User: The target is the bacterial recombination protein RecR: MCVVENVQDVLAIENTQQYNGLYHVLGGIISPIDGIGPNDLEIESLVERVKTGEVKEVILALASTMEGDTTNFYISRKLKGVDVKLTVIARGISVGDELEYTDEVTLGRSILNRTIIEG

The starting design is a 92-residue minibinder: DAELRRLYNNLRRLLYKLLRTEGYSEAEDQRNLSIFDFFRESMEDANEAEKRTLRHLLRNHAADIREAIAEAEERVRRGGHHHRRRRHHHHQ

Predicted structure:
């Protein structure tokens, strides 16, 4: 299952033709400056989907920004102790870039070369 | 962990300073702080890997906020007095 910020990110990843799994759309990203907290996002529903045991891997495909890193950390904490592999896409995408504007070859490689979050 | 607490307290102090520099009220400030409650709670039971991640996040948020404060202060010092928003409305 691939976790993305918005529907445009789903289309970007589908366009790589490198991923054939399910998606979970958060509907935003944690941003203290913008007043967007964890409860404004589809994070609790993500945790519930994972806890059914049908999900074997959660791939975090959020922007490589301070907000994206914070959101990744929050999700990793909520999945602590859950039997699931948690990975993040490879950092071949420039800091601050949105997935929608990244060329499809680079995005596809980031998914293929994804890494396990160590904690 | 004393280091994490210092980093957290510094980040909170910087965020309040930025919001004051930008002219936000304390009521508006509380809306923006919910993620810092998460950071505080996470520090209570973080393992060593999580502590490394927390140090990274707290430092990077602090750095971004320092830069934003400097930019806001620079705008006030250089341009805030020269840019008049007051205009006379003139009907034909």
């Amino acid at each position: 299952m691939c976790v993305v910020e918005n529907v445009q990110d789903v289309l970007a990843i589908e366009n790589t033709q490198q991923y054939n799994g399910l998606y979970h759309v958060l509907g935003g990203i944690i941003s203290p400056i913008d007043g967007i907290g964890p409860n404004d996002l589809e994070i609790e529903s993500l945790v519930e989907r994972v806890k059914t045991g049908e999900v074997k891997e959660v791939i975090l495909a959020l922007a490589s920004t301070m907000e994206g890193d914070t959101t990744n950390f929050y999700i990793s904490r909520k999945l602590k102790g859950v039997d699931v592999k948690l990975t993040v896409i490879a950092r071949g995408i420039s800091v601050g870039d949105e997935l929608e504007y990244t060329d499809e070859v680079t995005l596809g490689r980031s998914i293929l070369n994804r890494t396990i979050i160590e904690g | 962990d004393a280091e994490l607490r210092r980093l957290y307290n510094n980040l909170r102090r910087l965020l309040y300073k930025l919001l004051r520099t930008e002219g936000y009220s304390e009521a508006e400030d509380q809306r923006n702080l919910s993620i810092f409650d998460f950071f505080r709670e996470s520090m209570e039971d973080a393992n060593e890997a999580e502590k490394r991640t927390l140090r990274h996040l707290l430092r990077n948020h602090a750095a971004d906020i320092r830069e934003a404060i400097a930019e806001a202060e620079e705008r006030v010092r250089r341009g805030g007095h020269h840019h008049r928003r007051r205009r006379h409305h003139h009907h034909q």

How does it sit on the target?

Reply: All structures and binding outcomes here are computed, not measured. The binder uses its second and third helices. Its F38, S42, T53, L54 and L57 surround target F73, while its N32, I35 and F36 cover target P32. Binder D45 and E50 form salt bridges with target R77, and binder H61 hydrogen-bonds to target T70. Each round builds on the best design so far, the incumbent, and is compared with it.

User: Summarise the binding consequence of L57→K.

Reply: Predicted binding is greatly reduced. On helix 3, leucine rests against target D69, T70 and F73; with lysine, the binder cannot be placed reliably. Burying a charge there probably costs more than the nearby aspartate repays. The start remains the incumbent.

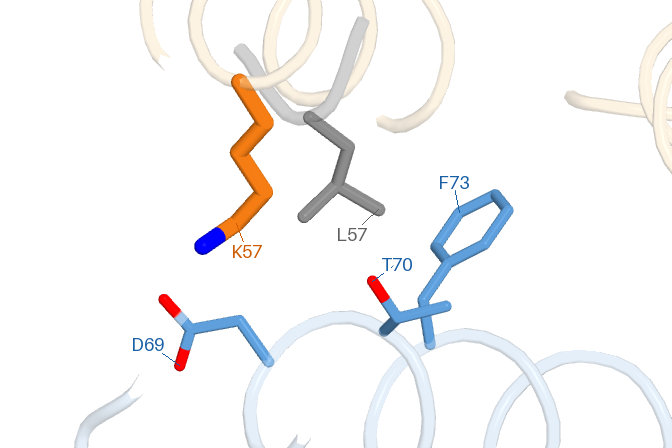
L57→K overlaid on the earlier pose near target D69, T70 and F73, with the old side chain gray, the new one orange and target residues blue. Throughout, dashed lines are the polar contacts of just the one model drawn; the discussion ignores those that don't recur across predictions.

User: Any binding penalty from F38→L, H61→N and D64→I together?

Reply: Essentially none is predicted, and no bonus either. On helix 2, leucine keeps target Y74 and R77 but loses F73. On helix 3, asparagine retains the hydrogen bond to target T70 while leaving M66, and isoleucine touches both target M66 and I33. The pose shifts, and gains may offset losses. The incumbent stays.

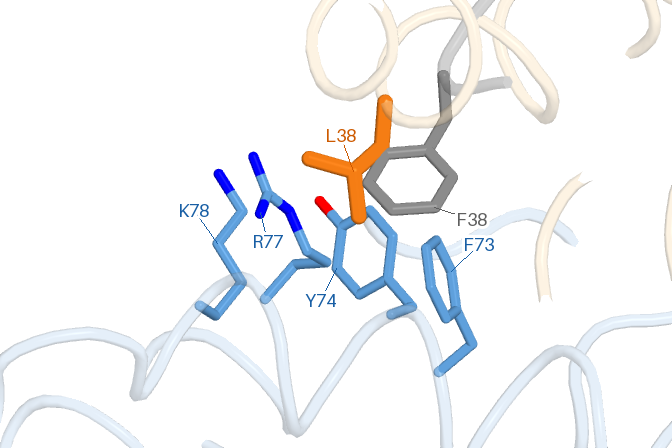
F38→L beside target F73, Y74 and R77.

User: Tell me whether F36→K gains or loses affinity.

Reply: It loses a great deal of predicted affinity. The helix 2 phenylalanine lies against target P32, and no dependable pose emerges with lysine. Proline's nonpolar ring likely prefers a hydrophobic partner. F36 is kept.

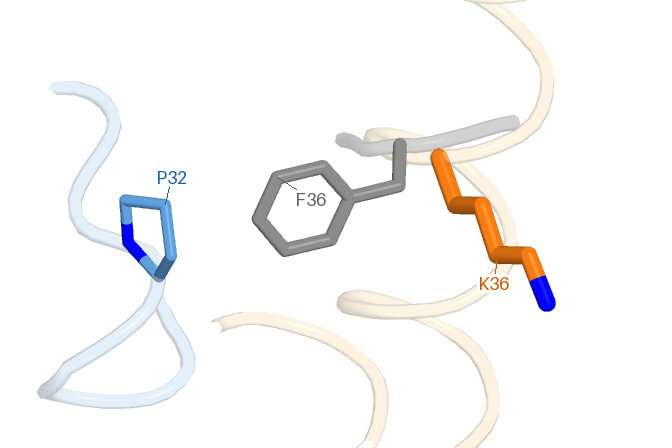
F36→K beside target P32.

User: State how L57→H alters the interaction.

Reply: The modelled interaction is about the same, so leucine stays. Histidine keeps target F73 and trades D69 and T70 for M66. Unlike lysine, it is mostly neutral and offers a flat ring, which may explain the tolerance.

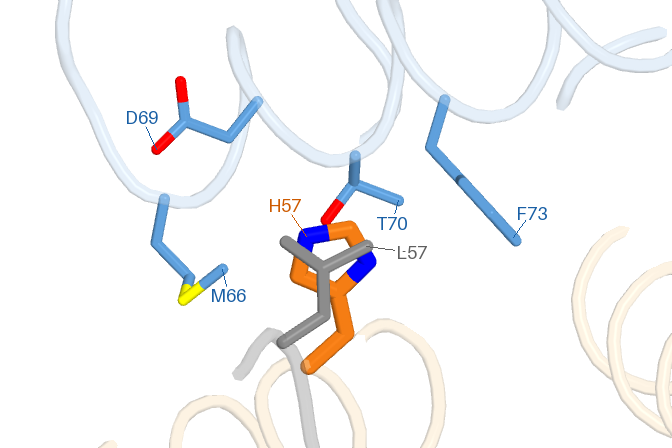
L57→H among target M66, D69, T70 and F73.

User: Is it true that H56→R would leave binding unaffected?

Reply: No, predicted binding rises. Histidine on helix 3 only grazes target D69, whereas the longer, positive arginine forms a salt bridge with it. That seems to outweigh some lost helix 2 packing against target P32 and T70. This variant becomes the incumbent.

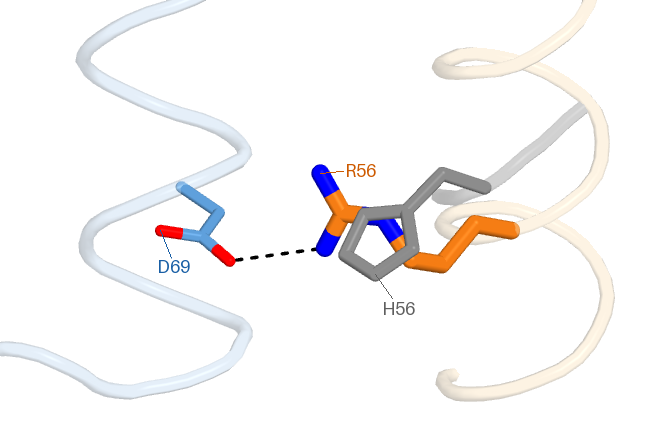
H56→R beside target D69.

User: What happens to binding with F38→M, F39→N and L54→F?

Reply: Predicted binding decreases sharply, and the set is dropped. Binder F38 and L54 sit against target F73, with binder F39 just brushing target T70; the variant has no trustworthy pose. Removing two rings and adding one elsewhere may spoil the fit, but no single replacement can be blamed.

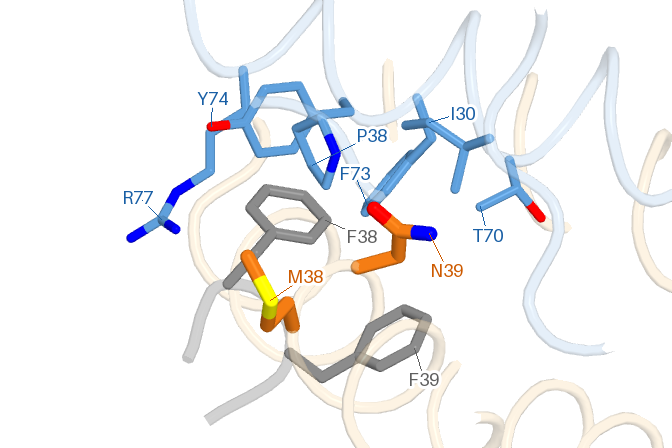
F38→M and F39→N near target T70, F73, Y74 and R77.

User: Summarise the consequence of F38→L, I65→L and A68→S.

Reply: Greatly reduced binding is predicted, so the incumbent holds. Leucine 38 keeps target Y74 and reaches P38, but gives up F73 and R77. Binder position 65 still packs against target I33, and position 68 still skims it. Since F38→L appears in an earlier neutral set, these contacts don't settle the cause.

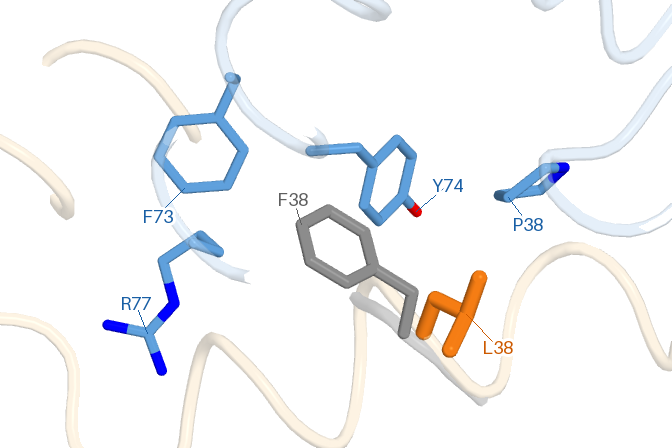
F38→L among target P38, F73, Y74 and R77.

User: Any penalty from S42→L?

Reply: Yes, a large predicted penalty. The small helix 2 serine lightly touches target F73 and R77, and leucine leaves the binder's placement uncertain. There may be too little room for it in this pose. Serine stays.

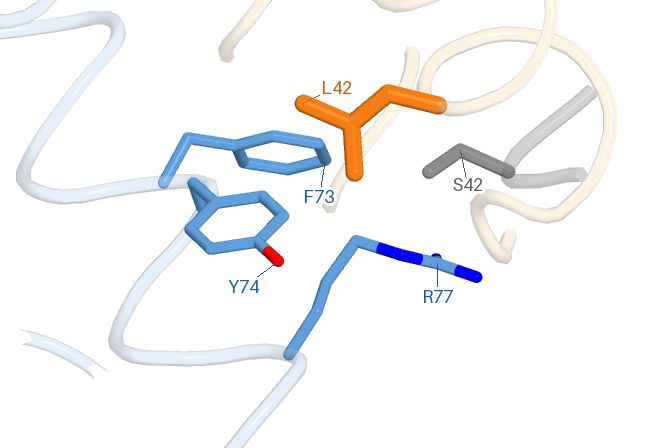
S42→L near target F73, Y74 and R77.

User: Does D64→E gain or lose affinity?

Reply: Neither; expected affinity is about unchanged, and it isn't adopted. Glutamate keeps target M66 and extends to I33, but remains close to the negative target E67. Lengthening the acid presumably leaves that repulsion unresolved.

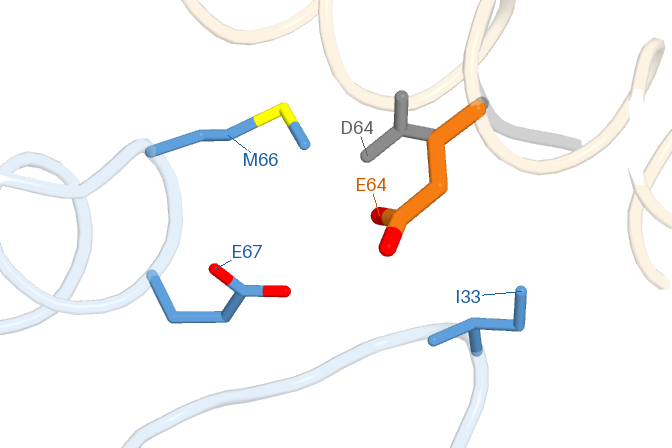
D64→E near target I33, M66 and E67.

User: How does L18→F alter the interaction?

Reply: It leaves the computed interaction essentially unaltered. Either side chain reaches from helix 1 to target I33, and the larger ring finds no additional partner. The incumbent keeps leucine.

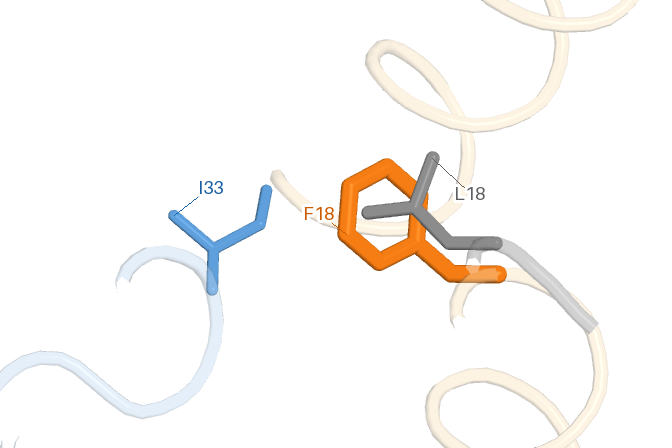
L18→F beside target I33.

User: Would S42→F, E50→Q and A68→T leave binding unaffected?

Reply: No, predicted binding drops steeply, and none is retained. Binder E50, on helix 3, pairs with target R77 and K80, salt bridges that neutral glutamine cannot make. Phenylalanine may also crowd target F73, while the original alanine scarcely meets target I33. With no reliable pose for the variant, these are only possible causes.

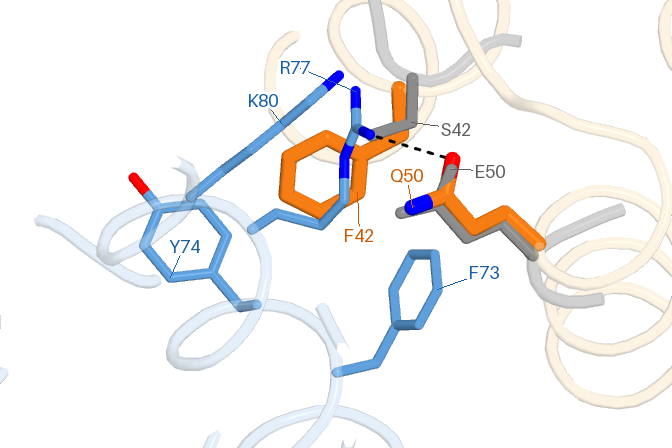
E50→Q and S42→F near target F73, Y74, R77 and K80.

User: Suppose I introduce L54→P. What happens?

Reply: Binding is expected to decrease severely. Leucine presses against target F73, and the proline variant has no convincing placement. Proline lacks the backbone NH that a helix needs, so it probably distorts helix 3 as well. Leucine stays.

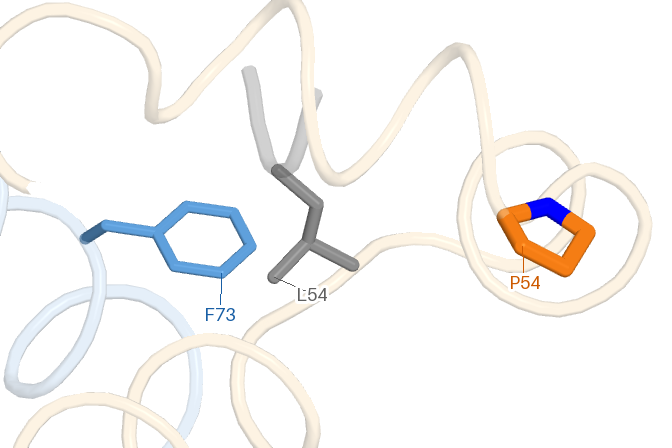
L54→P overlaid on the earlier pose beside target F73.

User: Summarise the binding consequence of I35→K.

Reply: Predicted binding is greatly enhanced. The helix 2 isoleucine touches target I30 and P38. Lysine instead forms a salt bridge with target D40, hydrogen-bonds to the backbone of target G35 and lies along G37. Its long, charged side chain appears to suit this polar edge. The pose shifts, bringing binder F36 onto target S31, P32 and G35, while binder F38 leaves target F73 and R77. The new incumbent carries K35 and R56.

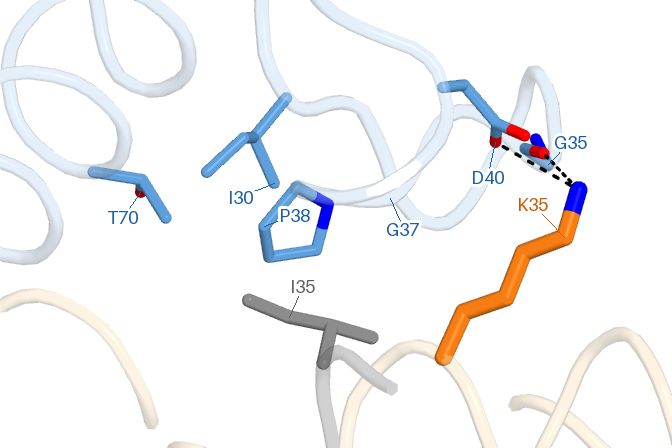
I35→K near target I30, G35, G37, P38 and D40.

User: Any penalty from S42→L, N60→Y and H61→Y?

Reply: Yes, a penalty is predicted, so the incumbent stands. Leucine adds target Y74 to serine's contacts with F73 and R77. Binder position 60 still meets target M66, and position 61 keeps its hydrogen bond to target T70 but leaves M66. Elsewhere, binder D45 loses its salt bridge to target R77. The combined bulk may disturb neighbouring contacts.

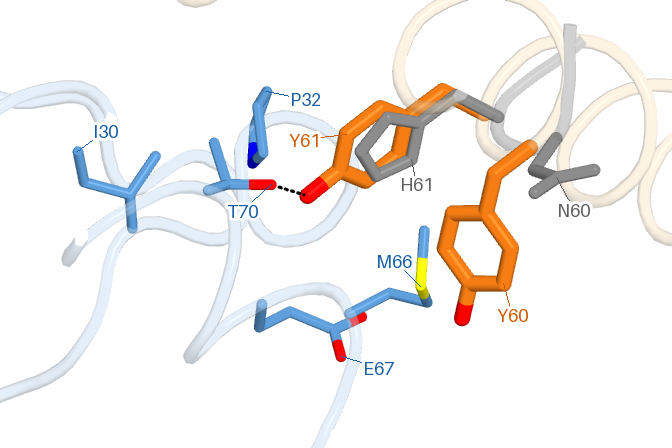
H61→Y and N60→Y near target P32, M66, E67 and T70, with the old binder overlaid on the new pose.

User: Tell me whether K35→H, F36→V and F39→Y together gain or lose affinity.

Reply: They lose much predicted affinity and are set aside. Histidine hydrogen-bonds to the backbone of target P32 but lacks lysine's salt bridge to D40. Valine touches only target P32, where phenylalanine also covers the neighbouring loops. Binder position 39 stays on target T70. The lost charge pair is a plausible cause, though it isn't tested alone.

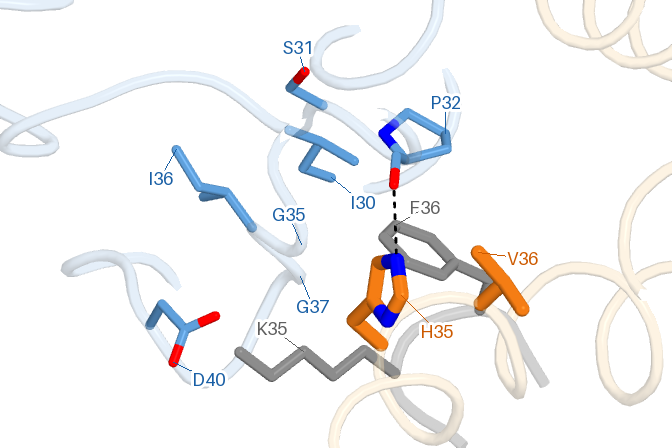
K35→H and F36→V near target P32, G35, I36, G37 and D40.

User: State how D29→I, F36→I and N60→Y alter the interaction.

Reply: The predicted interaction is enhanced, and all three enter the incumbent. On helix 3, tyrosine keeps asparagine's contact with target M66 and adds packing and a hydrogen bond to E67. Isoleucine 36 retains only target P32, and binder position 29, on helix 2, has no consistent target contact before or after. Tyrosine may compensate for the smaller footprint at 36, but it also appears in a losing set, so the credit stays with the group.

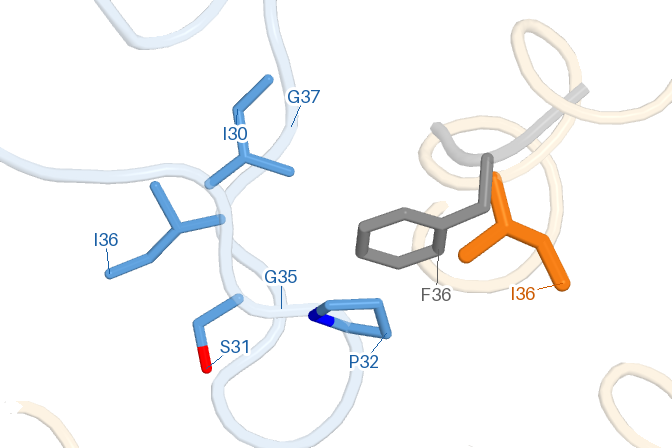
F36→I near target I30, S31, P32, G35, I36 and G37.

User: Which design ranks best overall?

Reply: The one combining D29→I, I35→K, F36→I, H56→R and N60→Y, which has a confidently modelled interface and is predicted to bind far better than the start: DAELRRLYNNLRRLLYKLLRTEGYSEAEIQRNLSKIDFFRESMEDANEAEKRTLRRLLRYHAADIREAIAEAEERVRRGGHHHRRRRHHHHQ

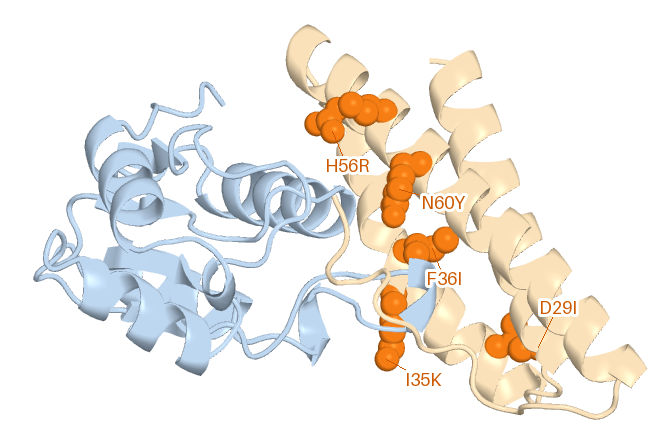
The whole final complex, with the target pale blue, the binder pale orange and side chains that differ from the start as orange spheres.

User: What does this target want from a binder?

Reply: The predictions favor a nonpolar centre bordered by complementary charges. Binder F38, F39, L54 and L57 cover the target helix bearing T70, F73 and Y74, while a hydrophobic residue at binder position 36 meets target P32.

Around that centre, they favor binder K35 facing target D40 and binder R56 facing target D69, each supported by a single replacement. The best design also keeps acidic D45 and E50 by the target's R77 and K80 patch, and uses Y60 and H61 to hydrogen-bond with target E67 and T70.

They disfavor lysine at binder positions 36 and 57, proline at 54 and bulk at 42. Charge seems to pay where it can reach an opposite charge without displacing central hydrophobic packing.